The target is a DUF2442 domain-containing protein from Pseudomonadota.

Its sequence, which may be one domain of that protein: MYPSVKHVVPAEDYTLSIDFDNGERGTLDMKPFLDFGVFQRLKDRAAFNRVRVVFDTVEWDTGIDLDPEFVYRKCRLLNTQQSDAPTHISESAKPA

The starting nanobody, numbered sequentially along the chain: QVQLQESGGGLVQAGGSLRLSCAASGGTSSIVLMGWFRQAPGKEREFVAASNRLDNYPYYADSVRGRFTISRDNAKNTVYLEMNSLKPEDTAVYYCAATNSLSSRYYDPSRWNFWGQGTQVTVSS

In silico complex, binder last:
Amino acid sequence: MYPSVKHVVPAEDYTLSIDFDNGERGTLDMKPFLDFGVFQRLKDRAAFNRVRVVFDTVEWDTGIDLDPEFVYRKCRLLNTQQSDAPTHISESAKPA
Amino acid sequence: QVQLQESGGGLVQAGGSLRLSCAASGGTSSIVLMGWFRQAPGKEREFVAASNRLDNYPYYADSVRGRFTISRDNAKNTVYLEMNSLKPEDTAVYYCAATNSLSSRYYDPSRWNFWGQGTQVTVSS
Repeated sequence: MYPSVKHVVPAEDYTLSIDFDNGERGTLDMKPFLDFGVFQRLKDRAAFNRVRVVFDTVEWDTGIDLDPEFVYRKCRLLNTQQSDAPTHISESAKPA
Repeated sequence: QVQLQESGGGLVQAGGSLRLSCAASGGTSSIVLMGWFRQAPGKEREFVAASNRLDNYPYYADSVRGRFTISRDNAKNTVYLEMNSLKPEDTAVYYCAATNSLSSRYYDPSRWNFWGQGTQVTVSS
């Protein structure tokens, strides 16, 4: 079963920084997919940057979305089990 | 324009096997997801199985999971559906389909852009 996307930030290198509702965080590299189907439209930098969380996944303003299981499978997860110290973006206090 | 060509349908006894093939040509870079739907007499078209080209991940309807296997040959832009342990309720016209997105609603036939002509599969008891 896949966790839901809670937060997404696009980067200039066509990657997405993603936070999941289970506390995991990772990076999804979209570059390998930009030559196919509707994703070809995301080569436009402005279009790529207009991404948001919709329901349990991400959606671009053009209406392009991703299967949420795909998002989780392809995300390169940060090594969060090691330190378990999520203070770097720490909107929430330590137990928050 | 993407064109889809199915082959491999036919008549088999219950418990038997068939292998369907679907080859894509024309504009194949527009294809992200490719697979099969089926339509039995008097019923609506329903999702069977698909494979995405991004990481080859297979998707199955619950009714066929464990009995059908989807696979692909990227060099030929072809997907295969190996149907095993066939039941009379698998009798239907099987349509190859392809779409240009990886929508969370891939089971919905209205989300698919390209369709083959269909091939009949008949499973006798």

Every structure and every verdict here comes from prediction, not from measurement.

We begin in the binder's CDR2 with aspartate 55 to glutamine, and predicted binding worsens sharply. In the parent, our best design so far, Asp55 rests against the target's Phe70 and Lys74 and forms a salt bridge with its Arg73. Glutamine is longer and uncharged, and the variant cannot be placed reliably on the target. We may suspect that this positively charged stretch of helix needs an acidic partner.

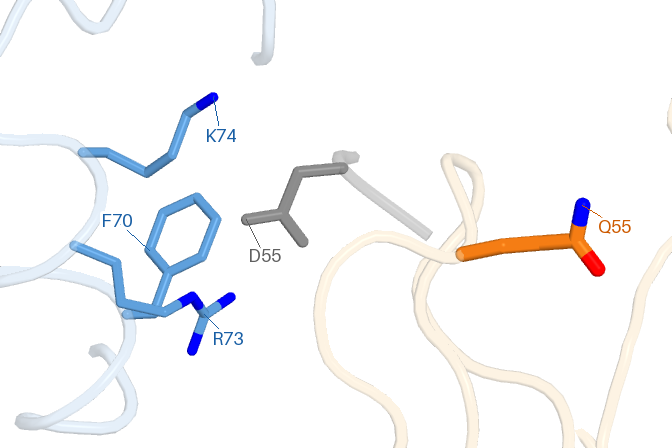
Aspartate 55 to glutamine, laid onto the parent's pose near Phe70, Arg73 and Lys74, with the old side chain gray, the new one orange and target residues blue. Throughout, dashed lines are the polar contacts of just the one model drawn; the text follows the consensus of the predictions, so the two can differ.

Suppose the binder instead takes the swap aspartate 55 to asparagine. The complex is expected to be far less stable, and again no dependable pose emerges. Asparagine is nearly the same size and shape as aspartate, so this comparison points more directly to the lost charge and the salt bridge with the target's Arg73.

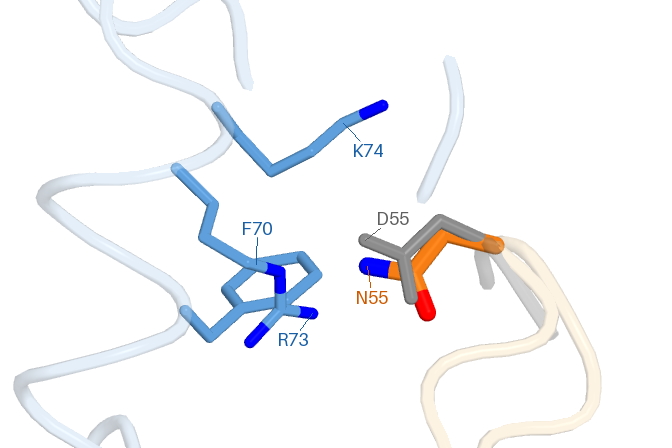
Aspartate 55 to asparagine, laid onto the parent's pose beside the target's Phe70, Arg73 and Lys74.

With two CDR2 swaps together, asparagine 52 to aspartate and leucine 54 to glutamine, predicted affinity decreases. The binder's Asn52 only grazes the target's Phe70 and Arg73, whereas its Leu54 nestles against Phe33, Phe36 and Phe70. A polar amide plausibly suits those aromatic rings less well than leucine does. But the new pose is uncertain, and we cannot divide the blame between the swaps.

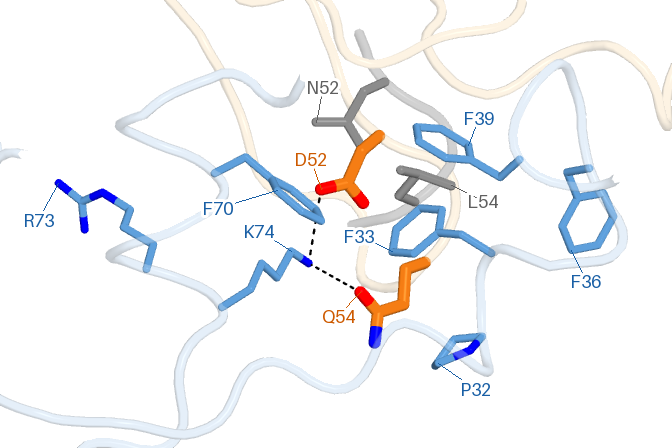
Asparagine 52 to aspartate and leucine 54 to glutamine, with the target's Phe33, Phe36, Phe70 and Arg73.

Over in CDR3, in the serine 104 to asparagine variant, modelled recognition of the target is about unchanged. Serine lightly brushes the target's Asp65, Asp67 and Pro68. Asparagine settles against Pro68, while the backbone hydrogen bond from binder Leu102 to target Asp67 disappears. Gain and loss may cancel, and we keep the parent.

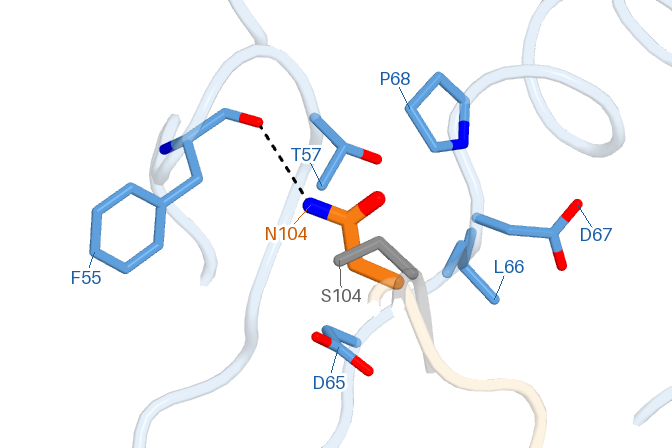
Serine 104 to asparagine, with the old binder laid onto the new pose near the target's Asp65, Asp67 and Pro68.

By the model's reckoning, the serine 104 to arginine variant is a stronger binder than the parent. Where serine makes only glancing contacts, arginine reaches a loop of the target and forms a salt bridge with Asp56. A long, positively charged side chain seems well matched to this acidic neighborhood. This design becomes the parent.

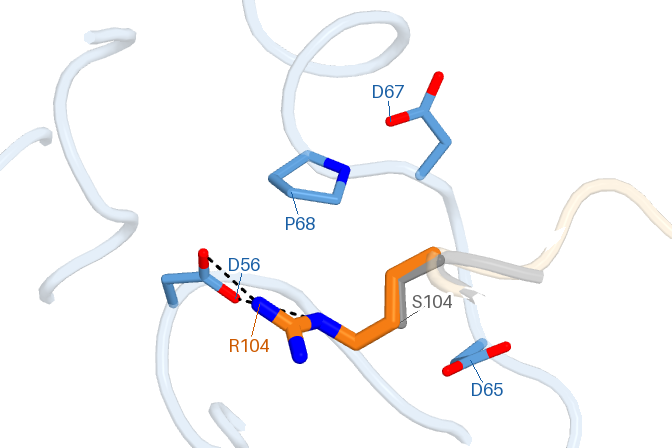
Serine 104 to arginine, with the target's Asp56, Asp65, Asp67 and Pro68.

After aspartate 55 to asparagine, now made in this new parent, the binder is predicted to bind much more loosely. The parent's Asp55 still pairs with the target's Arg73 and lies against Phe70 and Lys74, and with asparagine the pose is once more unresolved. The salt bridge added in CDR3 apparently cannot stand in for this one.

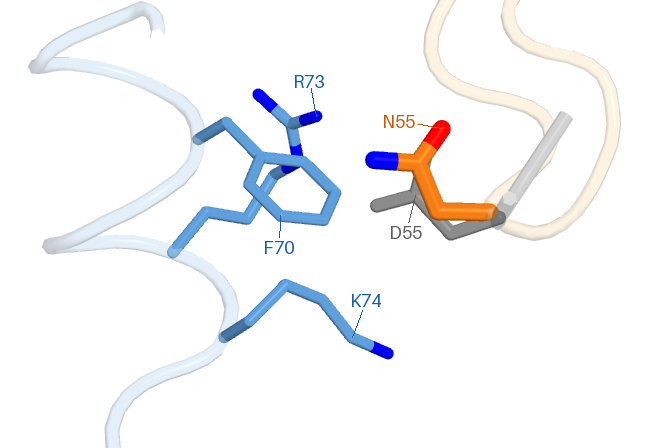
Aspartate 55 to asparagine, laid onto the current parent's pose at the target's Phe70, Arg73 and Lys74.

Next door, the swap is leucine 54 to tyrosine, and predicted binding improves greatly. Tyrosine keeps leucine's contacts with the target's Phe33, Phe36 and Phe70, and adds a hydrogen bond to the backbone of Phe33. Elsewhere, binder Arg104 comes to rest against target Phe55. The likely advantage is that tyrosine offers both a ring for the aromatic cluster and a hydroxyl for hydrogen bonding. We carry Tyr54 forward alongside Arg104.

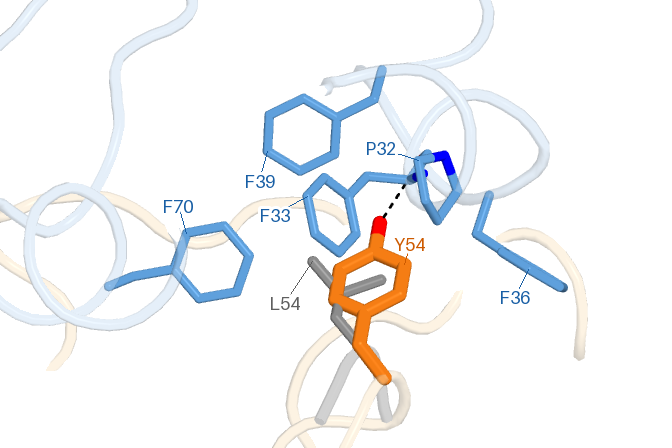
Leucine 54 to tyrosine, with the old binder laid onto the new pose among the target's Phe33, Phe36 and Phe70.

If the binder acquires proline 58 to leucine, also in CDR2, the modelled complex becomes much less stable. Neither residue makes a lasting contact with the target, yet the neighbors suffer. Binder Asp55 no longer lies against target Lys74, Tyr57 stops packing against target Glu69, and Tyr59 loses its hydrogen bond to target Asp67. Proline restricts the backbone, so it may be holding this loop in the shape those contacts require.

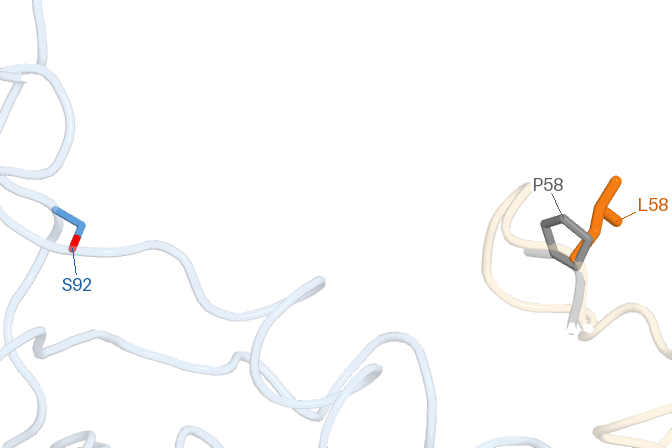
Proline 58 to leucine, with the target's Ser92.

In the event of tyrosine 54 to aspartate, affinity is expected to fall steeply. We give up the ring that sits among the target's three phenylalanines and the hydrogen bond to its Phe33 backbone, and no trustworthy pose remains. A short, charged side chain is probably costly to bury where leucine and tyrosine both fit.

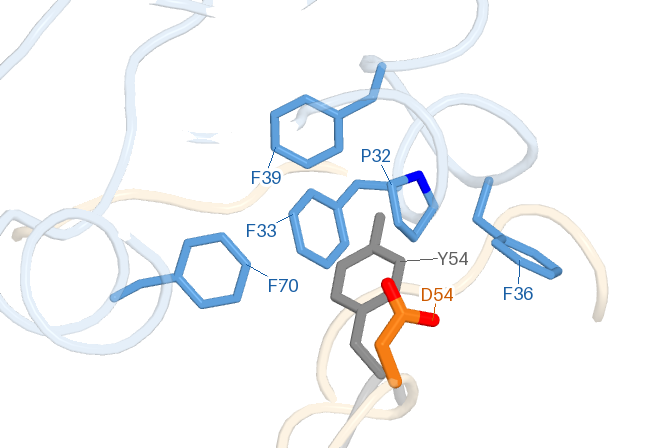
Tyrosine 54 to aspartate, laid onto the parent's pose near the target's Phe33, Phe36 and Phe70.

In the CDR3 design combining asparagine 100 to alanine with leucine 102 to valine, predicted recognition is poorer. Alanine keeps the backbone hydrogen bond to the target's Val38 and the contact with Gly37, but no longer packs against Val38. Valine retains leucine's contacts with target Phe39 and Phe70 and its backbone bond to Asp67, while binder Arg104 picks up target Pro68. The smaller side chains may fill the interface less well, though neither swap is tested alone.

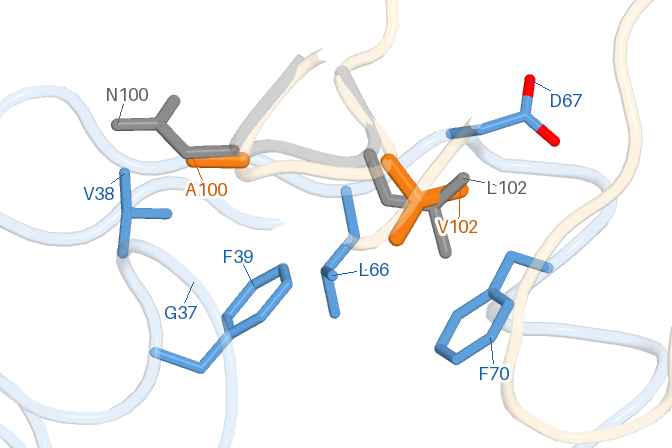
Asparagine 100 to alanine and leucine 102 to valine, with the target's Gly37, Val38, Phe39, Asp67 and Phe70.

Moving to CDR1, the model rates serine 29 to glycine about as good a binder as the parent. Both residues hydrogen bond to the target's Gly37, backbone to backbone. That bond needs no side chain, which is presumably why removing one matters so little. The parent keeps its serine.

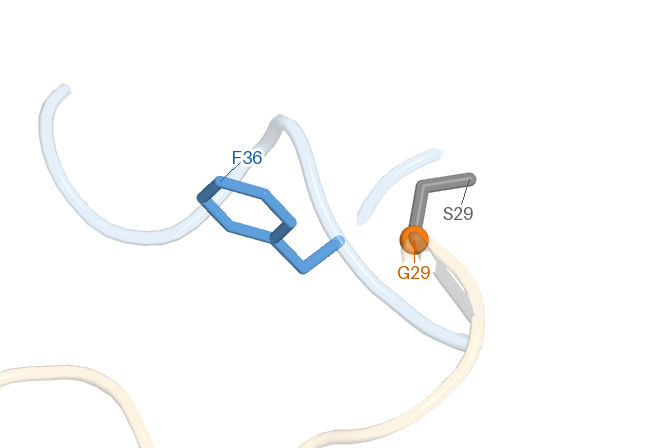
Serine 29 to glycine, with the target's Phe36.

After arginine 53 to glutamate in CDR2, together with tyrosine 106 to phenylalanine in CDR3, predicted binding is far looser. Glutamate still leans on the target's Phe36, and phenylalanine packs against its Asp67, which tyrosine only skims. However, binder Tyr54 loses its hydrogen bond to target Phe33, and binder Asp55 its packing against target Lys74. Reversing a charge beside these residues could unsettle CDR2, but we cannot separate that from the missing hydroxyl at position 106.

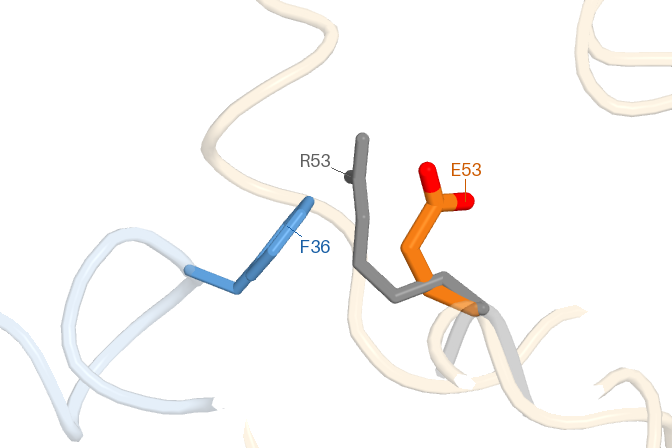
Arginine 53 to glutamate, with the target's Phe36.

Now consider arginine 104 to leucine: computed binding worsens markedly. Arginine's salt bridge with the target's Asp56 and its contact with Phe55 give way to packing against Pro68, and binder Asp55 again slips off target Lys74. Asparagine at this position also reaches Pro68 without benefit. Taken together, the variants suggest that the charge pair is what makes arginine valuable.

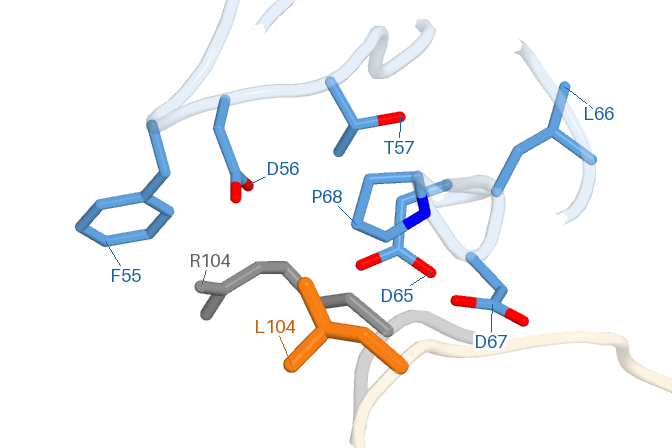
Arginine 104 to leucine, with the target's Phe55, Asp56 and Pro68.

Should the binder take on tyrosine 106 to isoleucine, the complex is predicted to be far less stable. Tyrosine has only a faint contact with the target's Asp67, and isoleucine has no persistent contact at all. So small a change does not explain so large a drop. The ring may support the fold of CDR3, but that is conjecture.

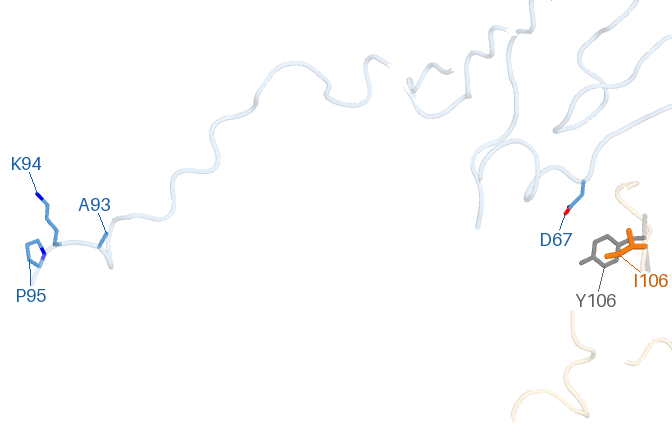
Tyrosine 106 to isoleucine, with the target's Asp67, Ala93, Lys94 and Pro95.

With leucine 102 to phenylalanine, expected affinity decreases substantially. Phenylalanine keeps the contacts with the target's Phe39 and Phe70 and the backbone bond to Asp67, and it now packs against Asp67 as well. Meanwhile, binder Tyr59 loses its hydrogen bond to that same aspartate. The larger ring may crowd a space that leucine already fills comfortably.

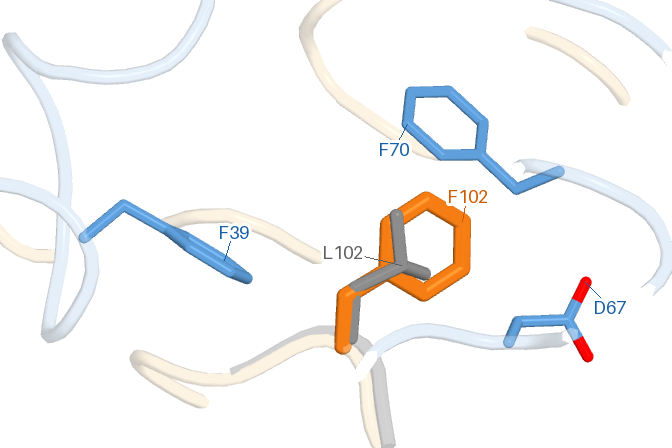
Leucine 102 to phenylalanine, with the target's Phe39, Asp67 and Phe70.

In the design pairing asparagine 100 to glutamate with arginine 105 to tyrosine, both in CDR3, modelled recognition is better. Glutamate keeps the backbone bond to the target's Val38 and the contact with Gly37. Like alanine earlier, it gives up packing against Val38, so that contact seems dispensable. Tyrosine lightly touches target Phe55 and Asp65, where arginine has no stable partner. These modest changes do not clearly explain the gain, and neither swap can claim it alone. Both go into the new parent.

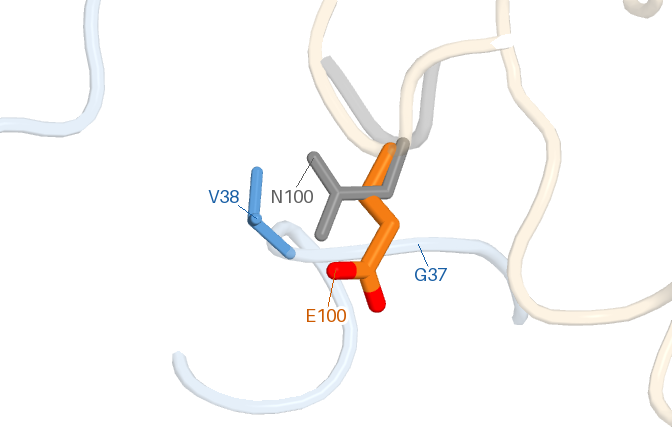
Asparagine 100 to glutamate, with the target's Gly37 and Val38.

The model judges the serine 103 to lysine variant a much weaker binder than the parent. This CDR3 serine hydrogen bonds to the target's Asp65, whereas lysine merely brushes Asp65 and Asp67. New contacts from binder Leu102 to target Leu66 and from binder Arg104 to target Pro68 do not make up the difference. Even beside two aspartates, a short, well-placed hydroxyl appears to be worth more than a long side chain with a positive charge.

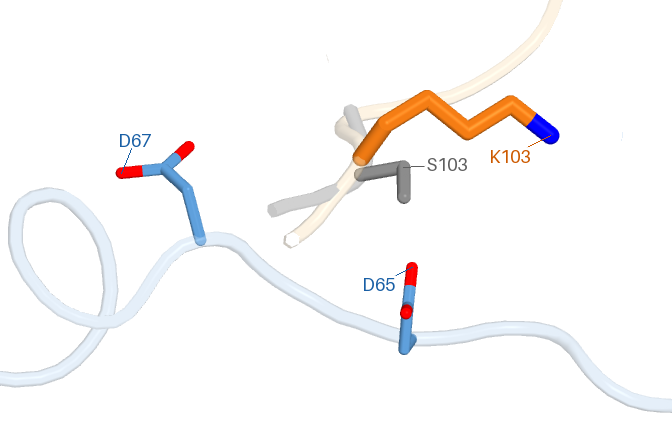
Serine 103 to lysine, with the target's Asp65 and Asp67.

Our best design overall therefore carries leucine 54 to tyrosine, asparagine 100 to glutamate, serine 104 to arginine and arginine 105 to tyrosine. It is predicted to bind far better than the starting nanobody, and its interface is modelled with confidence.

Its sequence: QVQLQESGGGLVQAGGSLRLSCAASGGTSSIVLMGWFRQAPGKEREFVAASNRYDNYPYYADSVRGRFTISRDNAKNTVYLEMNSLKPEDTAVYYCAATESLSRYYYDPSRWNFWGQGTQVTVSS

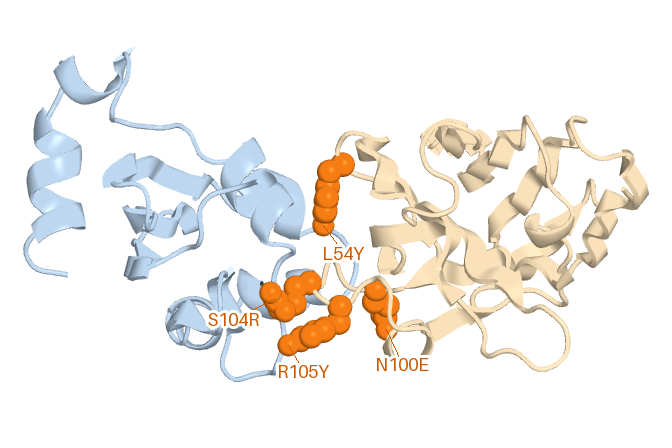
The whole final complex, with the target pale blue, the binder pale orange and the side chains that differ from the start shown as orange spheres.

So what does this target want? The predictions favor covering its exposed phenylalanines, with tyrosine at binder position 54 against Phe33, Phe36 and Phe70, and leucine at 102 against Phe39 and Phe70. The binder's Val32 and Arg53 add further cover. They also favor two charged anchors: aspartate at 55, which in the final design bridges both Arg73 and Lys74 of the target, and arginine at 104 for the target's Asp56.

Around these, the favored design supplies hydrogen bonds from Tyr57, Tyr59 and Ser103 to the target's Glu69, Asp67 and Asp65, respectively. Its backbone at positions 29, 100 and 102 pairs with the target's Gly37, Val38 and Asp67. Position 29 tolerates glycine, and Glu100 and Tyr105 are supported only as a pair.

The predictions argue against neutralizing either charged anchor, putting an acid at 54, or enlarging 102 to phenylalanine or 103 to lysine. They also favor keeping the binder's Pro58 and Tyr106, which seem to matter despite having little or no contact with the target.